A protein surface that mixes acidic side chains with small hydroxyl groups and scattered hydrophobic patches poses a chemical problem: a binder must replace the water around the polar groups while fitting closely against the rest. The strands and loops of this site, on a carboxypeptidase-like regulatory domain-containing protein from an unclassified Empedobacter, presented such a surface to an antibody Fv. All structures and binding effects described here were computed, so however plausible, they remain unmeasured predictions.

Target sequence: MNKKLYSLKKIFFLTALFGGTFLFAQTKVTGTVEDVNGPIDQATVNVKGTNITTTTDADGLYQLTLEPGKYEIIVSKIGEPTTTQTINVLDENEISLDFFLQSIRILILAKSF

Starting antibody: VH: QVQLKESGPGLVAPSQSLSITCTVSGFSLTKYKVNWVRQPPGKGLEWLGMIYYNGSAKYNSALKSRLSISKDNSKSQVFLKMNSLHTDDTARYYCARVERSSMHYWGQGTTLTVSS VL: DIQMTQSPASLSASVGETVTITCRASGNINNNLAWYQQKQGKSPQLLVYYADKLRDGVPSRFSGSGSGTQYSLKINSLQPEDFGSYYCQHHYIWPFTFGGGTKLEIK

Predicted complex (target, then binder):
Amino acid sequence: MNKKLYSLKKIFFLTALFGGTFLFAQTKVTGTVEDVNGPIDQATVNVKGTNITTTTDADGLYQLTLEPGKYEIIVSKIGEPTTTQTINVLDENEISLDFFLQSIRILILAKSF
Amino acid sequence: QVQLKESGPGLVAPSQSLSITCTVSGFSLTKYKVNWVRQPPGKGLEWLGMIYYNGSAKYNSALKSRLSISKDNSKSQVFLKMNSLHTDDTARYYCARVERSSMHYWGQGTTLTVSS
Amino acid sequence: DIQMTQSPASLSASVGETVTITCRASGNINNNLAWYQQKQGKSPQLLVYYADKLRDGVPSRFSGSGSGTQYSLKINSLQPEDFGSYYCQHHYIWPFTFGGGTKLEIK
Repeated sequence: MNKKLYSLKKIFFLTALFGGTFLFAQTKVTGTVEDVNGPIDQATVNVKGTNITTTTDADGLYQLTLEPGKYEIIVSKIGEPTTTQTINVLDENEISLDFFLQSIRILILAKSF
Repeated sequence: QVQLKESGPGLVAPSQSLSITCTVSGFSLTKYKVNWVRQPPGKGLEWLGMIYYNGSAKYNSALKSRLSISKDNSKSQVFLKMNSLHTDDTARYYCARVERSSMHYWGQGTTLTVSS
Repeated sequence: DIQMTQSPASLSASVGETVTITCRASGNINNNLAWYQQKQGKSPQLLVYYADKLRDGVPSRFSGSGSGTQYSLKINSLQPEDFGSYYCQHHYIWPFTFGGGTKLEIK
């Protein structure tokens, strides 16, 4: 029965060989972290409340792999305020999410009016 | 000074392939992302794709099967290639330099007409 | 894909008036939004990035605001050179879609 429905879902189920349960695709979340000076090397990208973390490379690029769910993704670099974005992962193969970090000086000026 | 200039064939028959070249000056393609955007006559803007510093690219999902973006850093050129052209692909095609996730510098655009 | 709904589609106003153009995203874009101006026969030009940051050289009569799914471009004290088309675009989750545009005509 399910074998005939399998043709379009074979990509969906190929990852099941690795996971035991065959049901959840993983989504690649990629992007850049930048500030006013361009891409940021070695920024930390962390999923809030988890141990899922990575860092950006010399081009400011990062990659995470996530199952379906709602996440808060926190980006930090020493000397910069953290930046957070919420993402809702459904069944996408890949999501691109870029971050722009503001310096503490820029944030102080914006609050002062 | 930052400049981008698109060049392409102008007129192409349906079902043929397109190649448009974006020649840049005043900056390095190893330090900036570049977007491609098109605009059909009398219509709005459509994002086509973006090429990253390292040469990887992201594409408009509706066009991904027909679309390829590449670059040659040493020649300061970004390439947009599109196969299986339709009359609906008639548009002005722009390249633009991305900074802080937005297109701060645009080329003048080049017009492609797809007609028999 | 996140769709951007821009309103109004066209707008007529007099020099000196204040106008507001709005853009609604079909999902939260966390201020990942830009505004572009396109004068007839010209390339688009960036006005505002990250929802509320004015590009250097853009007159201060332009301002962006909003959050979540609702965003606005405000033009105070319209000048003759402000007529043209305005587009929003998100740069949150790819693909980076544009709004349908607003044609601003000066009376």

Numbering runs sequentially along each chain, and antibody residues are marked HC (heavy chain) or LC (light chain). Each step was compared with the reference, the best design up to that point.

The first step changed LC arginine 55, a CDR-L2 residue with no steady target contact, to lysine. The mutation was predicted to be neutral, and the reference stayed. The lysine made no steady contact either, and although HC Asn54 now packed against target Leu61, exchanging one positive charge for another away from the interface seemed to matter little.

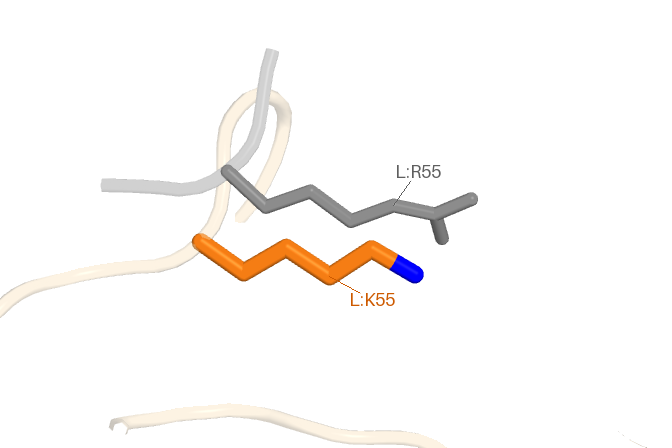
LC arginine 55 to lysine, with the old side chain gray and the new one orange; target residues, blue in the close-ups, are too distant to be drawn here. The close-ups each come from a single predicted structure, whose polar contacts are dashed; the discussion ignores those that don't recur across predictions.

In step 2, LC asparagine 30, which hydrogen-bonded from CDR-L1 to the backbone of target Thr86, became glutamine. Predicted binding was stronger, and this design became the reference. LC Gln30 kept the backbone bond, added a hydrogen bond to the threonine side chain and packed against it. The extra methylene probably gave the amide a more useful reach. HC Asn54 again settled against target Leu61.

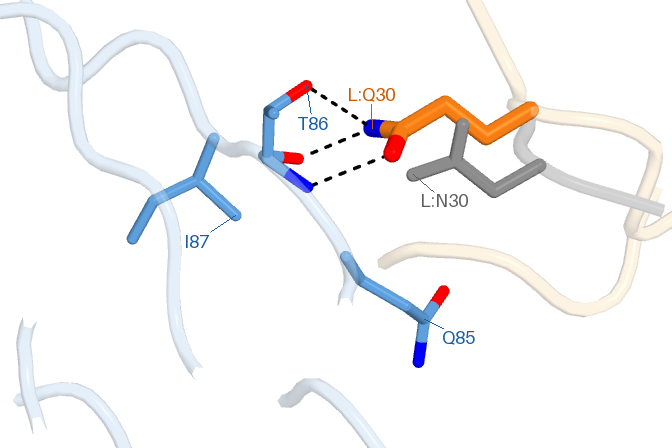
LC asparagine 30 to glutamine, beside target Gln85, Thr86 and Ile87.

Step 3 combined HC tyrosine 52 to phenylalanine, HC lysine 58 to arginine and LC isoleucine 93 to phenylalanine. In CDR-H2, the tyrosine had packed on target Thr32 and Leu61, while the lysine had formed a salt bridge with target Glu94 and a hydrogen bond with Ser96. The isoleucine, in CDR-L3, had rested on target Ile95. The set was predicted to diminish binding greatly and was dropped. No reliable pose emerged, so the effects of a lost hydroxyl and added bulk could not be separated.

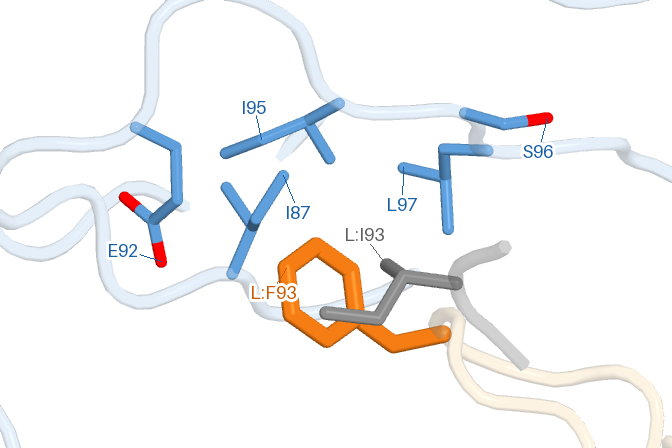
LC isoleucine 93 to phenylalanine, near target Glu92, Ile95 and Leu97.

Step 4 changed HC lysine 33 to tyrosine, LC isoleucine 93 to glutamine and LC tryptophan 94 to threonine. The CDR-H1 lysine had hydrogen-bonded to target Thr32 and paired with Glu34 and Asp98; the isoleucine and tryptophan had packed on target Ile95 and Ser96, respectively. Predicted binding was far weaker, leaving the reference unchanged. The variant could not be placed with confidence, plausibly because it gave up both a well-matched charge and nonpolar packing surface.

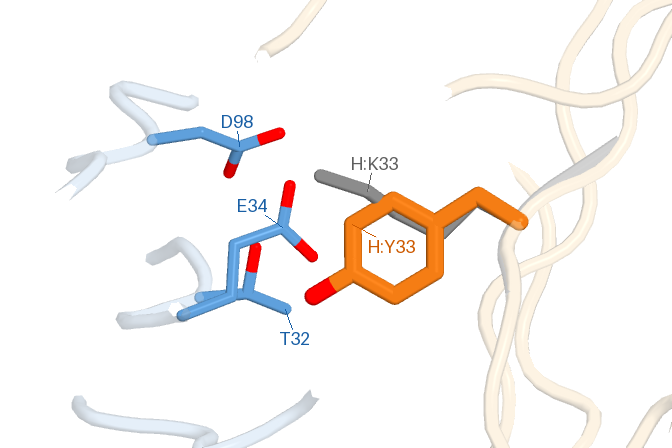
HC lysine 33 to tyrosine, laid onto the earlier pose beside target Thr32, Glu34 and Asp98.

In step 5, HC lysine 31 became tyrosine and LC tyrosine 92 became phenylalanine. The lysine had only grazed target Pro39, whereas the CDR-L3 tyrosine had hydrogen-bonded to the backbone of target Thr86 and packed on Leu97. The pair was predicted to be deleterious and was not kept. HC Tyr31 still only grazed the proline, and LC Phe92 merely brushed target Ile95 and Ser96. LC Phe96 gained packing on target Ser96, but HC Lys33 lost its bridge to target Glu34, and LC Gln30 its bond to the target Thr86 side chain. Removing the hydroxyl may have loosened the loop's hold.

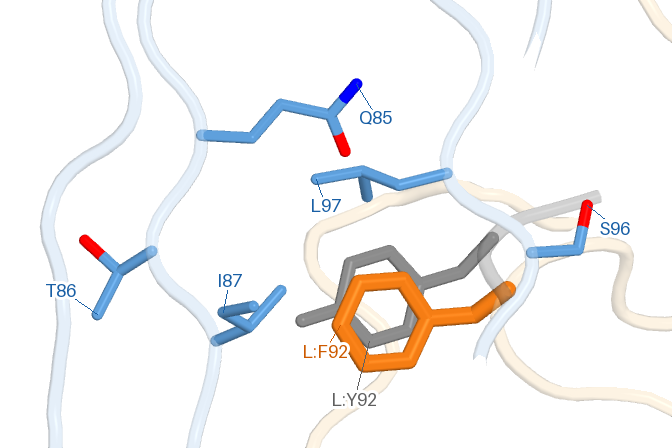
LC tyrosine 92 to phenylalanine, near target Thr86, Ser96 and Leu97.

Step 6 changed LC tyrosine 50 to phenylalanine, LC isoleucine 93 to tyrosine and LC phenylalanine 96 to serine. The first two had packed on target Phe100 and Ile95, respectively, and the third had no steady contact. Together they were predicted to diminish binding, so the reference stood. LC Tyr93 packed on and hydrogen-bonded to target Glu92, but LC Phe50 and LC Ser96 made no lasting contact. The pose shifted and LC Gln30 let go of target Thr86, losses that probably outweighed the new bond.

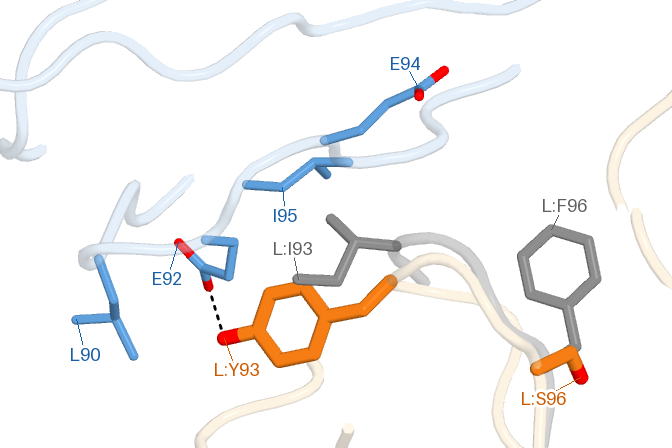
LC isoleucine 93 to tyrosine and LC phenylalanine 96 to serine, with the old binder laid onto the new pose near target Glu92, Glu94 and Ile95.

Step 7 paired HC lysine 58 to arginine with LC phenylalanine 96 to arginine. The lysine had engaged target Glu94 and Ser96, and the phenylalanine had no steady partner. These mutations were predicted to boost binding greatly, and both entered the reference. HC Arg58 kept the Glu94 salt bridge, while LC Arg96 took over hydrogen bonding to target Ser96. HC Ser101 gained a bond to target Asp98, and LC Gln30 moved from the backbone of target Thr86 to Asn88. HC Lys33 lost target Glu34, and HC Asn54 left target Leu61. Added positive charge and hydrogen-bond donors likely suited this acidic surface, though neither mutation could be credited alone.

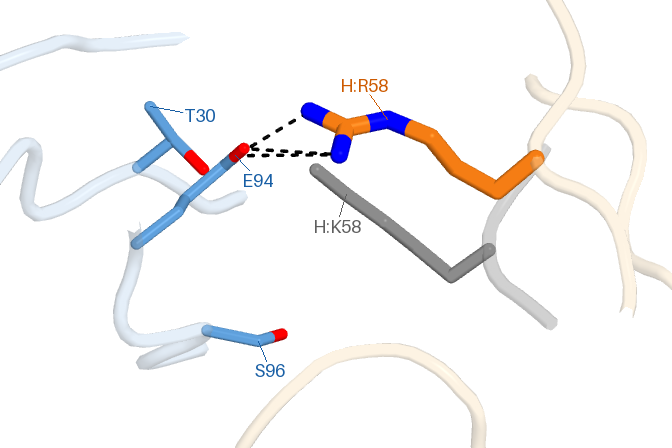
HC lysine 58 to arginine, beside target Thr30, Glu94 and Ser96.

In step 8, HC lysine 33 became aspartate, HC arginine 58 became lysine and LC arginine 96 became glutamate. The old residues had engaged target Thr32 and Asp98, Glu94, and Ser96, in that order. The combination was predicted to be strongly deleterious and was discarded. No trustworthy pose was found, as might be expected when carboxylates replace positive charges facing an acidic site.

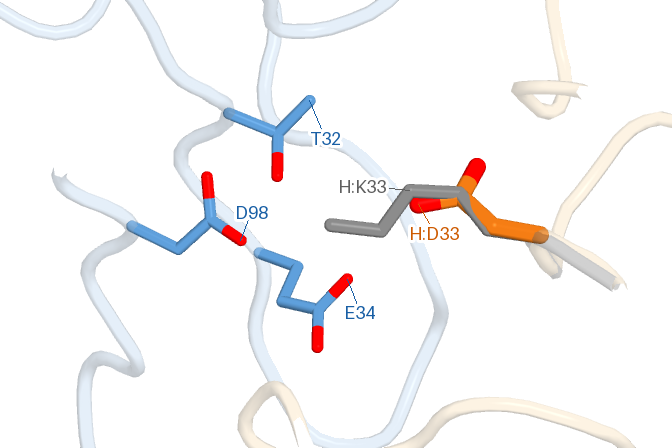
HC lysine 33 to aspartate, laid onto the earlier pose beside target Thr32, Glu34 and Asp98.

Step 9 changed HC arginine 58 to lysine, HC arginine 100 to threonine and LC histidine 91 to asparagine. HC Arg58 had paired with target Glu94. HC Arg100, in CDR-H3, had packed on target Phe100 and bonded through its backbone to Glu34, and the histidine had brushed target Ser96. Predicted binding was weaker, and the reference held. HC Lys58 preserved the salt bridge, and LC Asn91 remained marginal. HC Thr100 kept the backbone bond, added another to target Glu34 and packed on Asp98, but no longer reached Phe100. Losing arginine's length and charge may have cost more than those contacts returned.

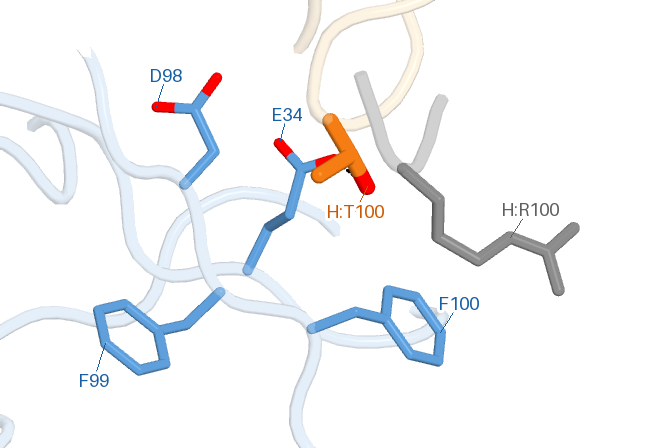
HC arginine 100 to threonine, near target Glu34, Asp98 and Phe100.

Step 10 changed HC asparagine 54, which packed on target Asp59 from CDR-H2, to glycine. This was predicted to be beneficial and was carried forward. The glycine scarcely reached the aspartate, so the contacts did not explain the gain. Its backbone freedom may have eased the loop's turn.

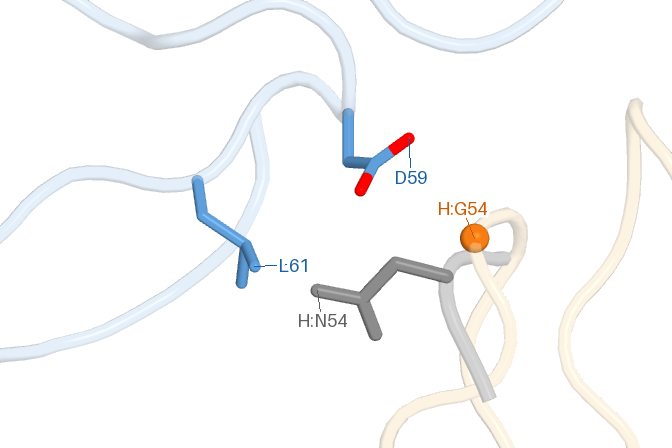
HC asparagine 54 to glycine, near target Asp59 and Leu61.

In step 11, HC arginine 100, which lay against target Phe100, became glutamine, and LC lysine 53, with no steady contact, became tyrosine. Predicted binding fell sharply, and neither was retained. HC Gln100 still packed on the phenylalanine, and LC Tyr53 packed on and hydrogen-bonded to target Gln102, but the pose shifted. Both mutations removed positive charge, which may have weakened attraction to the site.

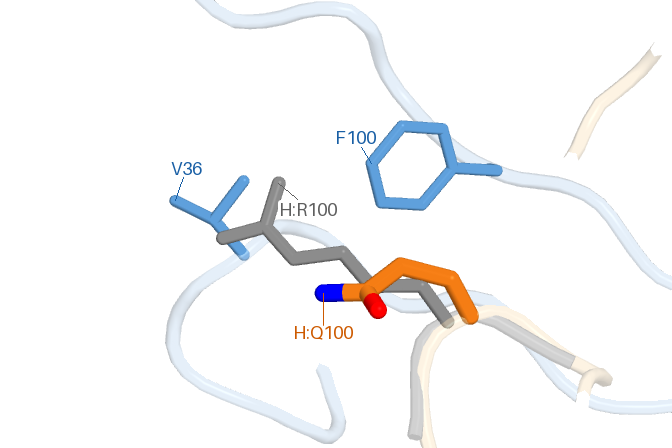
HC arginine 100 to glutamine, with the old binder laid onto the new pose near target Val36 and Phe100.

Step 12 changed HC tyrosine 52 to serine, HC tyrosine 53 to valine and HC arginine 58 to isoleucine. HC Tyr52 had covered target Thr32 and Leu61, HC Tyr53 had packed on target Thr32 and Pro39 and hydrogen-bonded to Glu34, and the arginine had paired with target Glu94. The set was predicted to diminish binding severely and was rejected. The complex had no dependable pose, probably because CDR-H2 lost its aromatic surface and its salt bridge together.

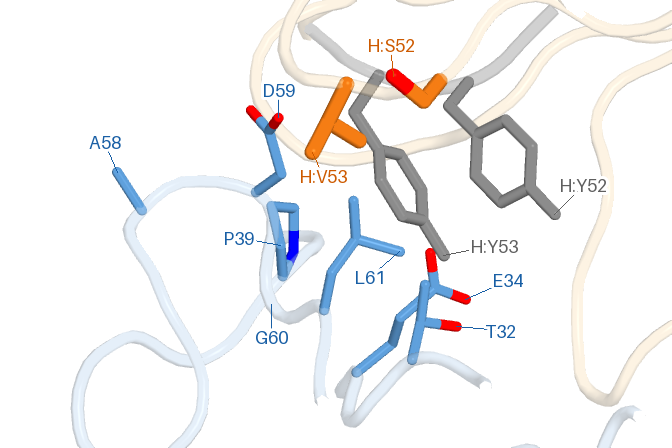
HC tyrosine 52 to serine and HC tyrosine 53 to valine, near target Thr32, Glu34, Pro39 and Leu61.

Step 13 changed only HC arginine 58, the partner of target Glu94, to leucine. Predicted binding was much weaker, so the arginine stayed. Leucine made no steady contact, and LC Trp94 also lost its packing on the glutamate. With the mutation isolated, the likely lesson was that this position needed a long, positive side chain to meet the carboxylate.

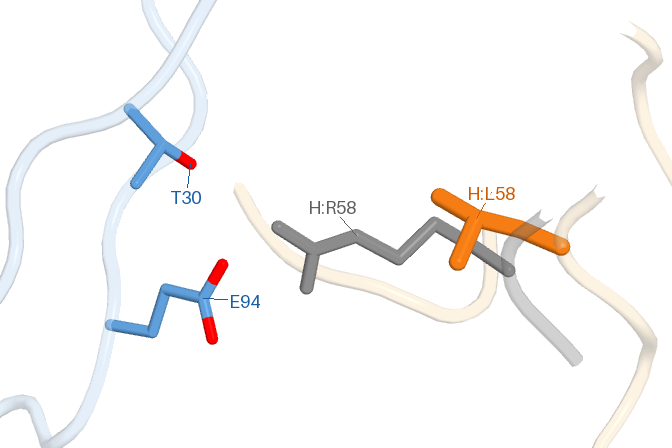
HC arginine 58 to leucine, beside target Thr30 and Glu94.

Step 14 combined HC arginine 58 to glutamine, LC glutamine 30 to tyrosine and LC tyrosine 50 to asparagine. The arginine had bridged to target Glu94, the glutamine had packed on target Asn88 and bonded to its backbone, and the tyrosine had grazed target Asp98. The result was predicted to be highly deleterious and was set aside. In a shifted pose, HC Gln58 bonded to target Ser96, LC Tyr30 packed on target Thr86 and LC Asn50 had no steady partner. HC Lys33 regained target Glu34 but lost Thr32, and HC Tyr52 left target Leu61. The missing Glu94 salt bridge was again a plausible contributor.

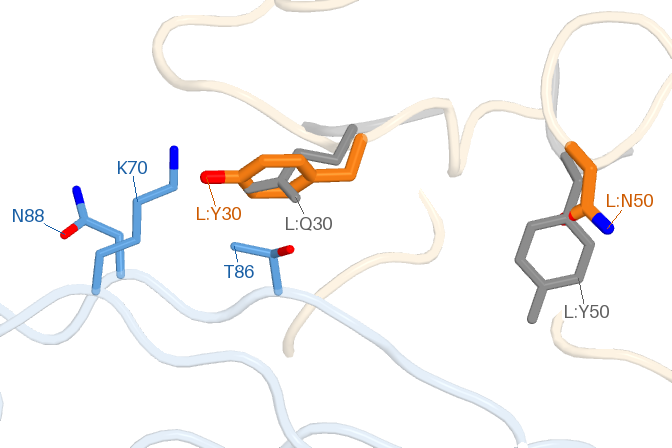
LC glutamine 30 to tyrosine and LC tyrosine 50 to asparagine, with the old binder laid onto the new pose near target Lys70, Thr86 and Asn88.

Step 15 changed LC glutamine 30 to asparagine, LC asparagine 31 to glycine and LC asparagine 32 to glutamine. Of these CDR-L1 residues, only the glutamine had a steady contact, with target Asn88. The trio was predicted to boost binding and became the reference. LC Asn30 bonded to the backbone of target Thr86 and packed on Ile87, LC Gly31 made no steady contact, and LC Gln32 reached the backbone of target Ser96. LC Tyr92 lost a hydrogen bond to target Glu92. Since glutamine had been preferred at LC position 30 in step 2, the best amide length there may have depended on its neighbors.

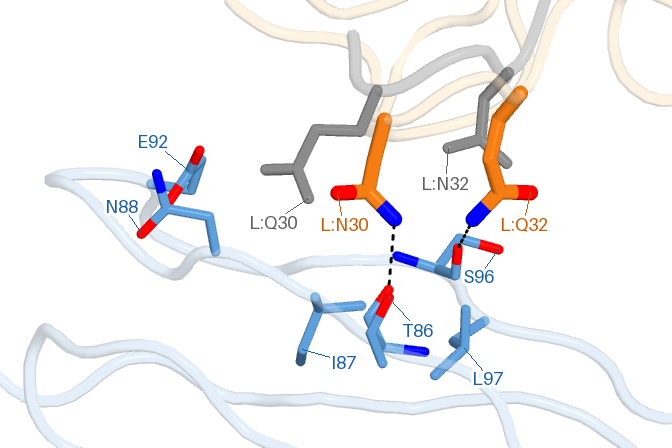
LC glutamine 30 to asparagine and LC asparagine 32 to glutamine, near target Thr86, Ile87, Asn88 and Ser96.

In step 16, HC tyrosine 53, which packed on target Thr32 and Pro39 and hydrogen-bonded to Glu34, became arginine. Predicted binding was far weaker, and the tyrosine was kept. The arginine formed a salt bridge with Glu34 and still met Pro39, but left Thr32. LC Ile93 gained packing on target Ile95, while HC Lys31 lost target Asn37 and Gly38, and LC Tyr92 lost target Glu92. A matching charge apparently could not replace the ring's fit.

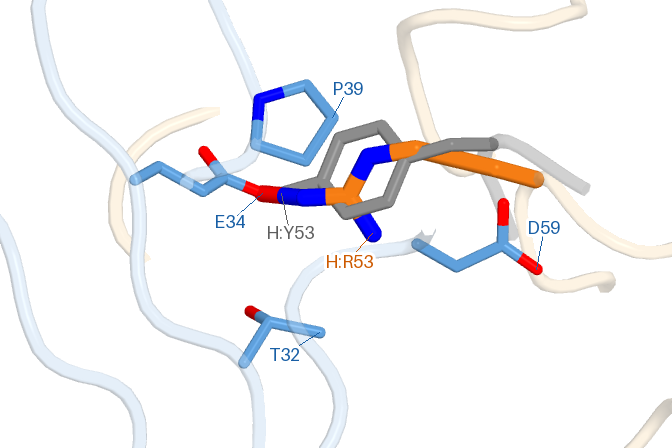
HC tyrosine 53 to arginine, near target Thr32, Glu34, Pro39 and Asp59.

The best design was therefore the one from step 15. It differed from the start by HC Gly54, HC Arg58, LC Gly31, LC Gln32 and LC Arg96, and it was predicted to bind far more strongly, with a confidently modelled interface.

Final antibody: VH: QVQLKESGPGLVAPSQSLSITCTVSGFSLTKYKVNWVRQPPGKGLEWLGMIYYGGSARYNSALKSRLSISKDNSKSQVFLKMNSLHTDDTARYYCARVERSSMHYWGQGTTLTVSS VL: DIQMTQSPASLSASVGETVTITCRASGNINGQLAWYQQKQGKSPQLLVYYADKLRDGVPSRFSGSGSGTQYSLKINSLQPEDFGSYYCQHHYIWPRTFGGGTKLEIK

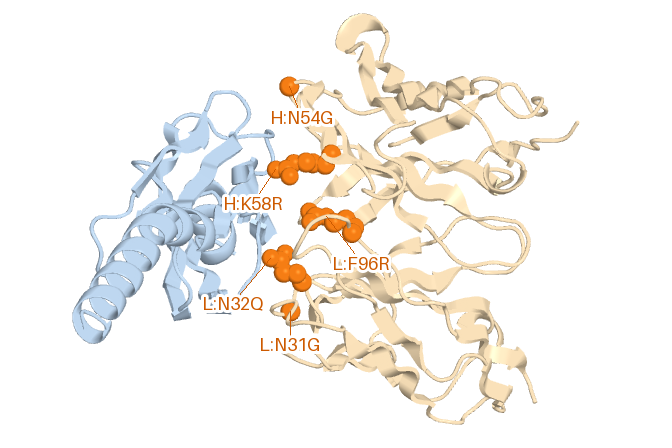
The whole final complex, with the target pale blue, the binder pale orange and side chains that differ from the start as orange spheres.

Overall, the predictions favored long, positive side chains facing the target's acidic strands and loops. The clearest case was HC Arg58 against target Glu94. With support only from combined mutations, they also favored HC Lys33 against target Thr32 and Asp98, LC Arg96 at target Ser96 and HC Arg100 on target Phe100. Aromatic residues supplied the fit: HC Tyr52 and HC Tyr53 over target Thr32, Pro39 and Leu61, and LC Tyr92 and LC Trp94 along target Glu92 to Ser96. Amides at LC positions 30 and 32 suited the target's exposed backbone, and glycine suited HC position 54. The predictions argued against neutralizing or reversing the interface's positive charges, stripping its aromatic rings or tyrosine hydroxyls, and trading a well-seated tyrosine for a salt bridge.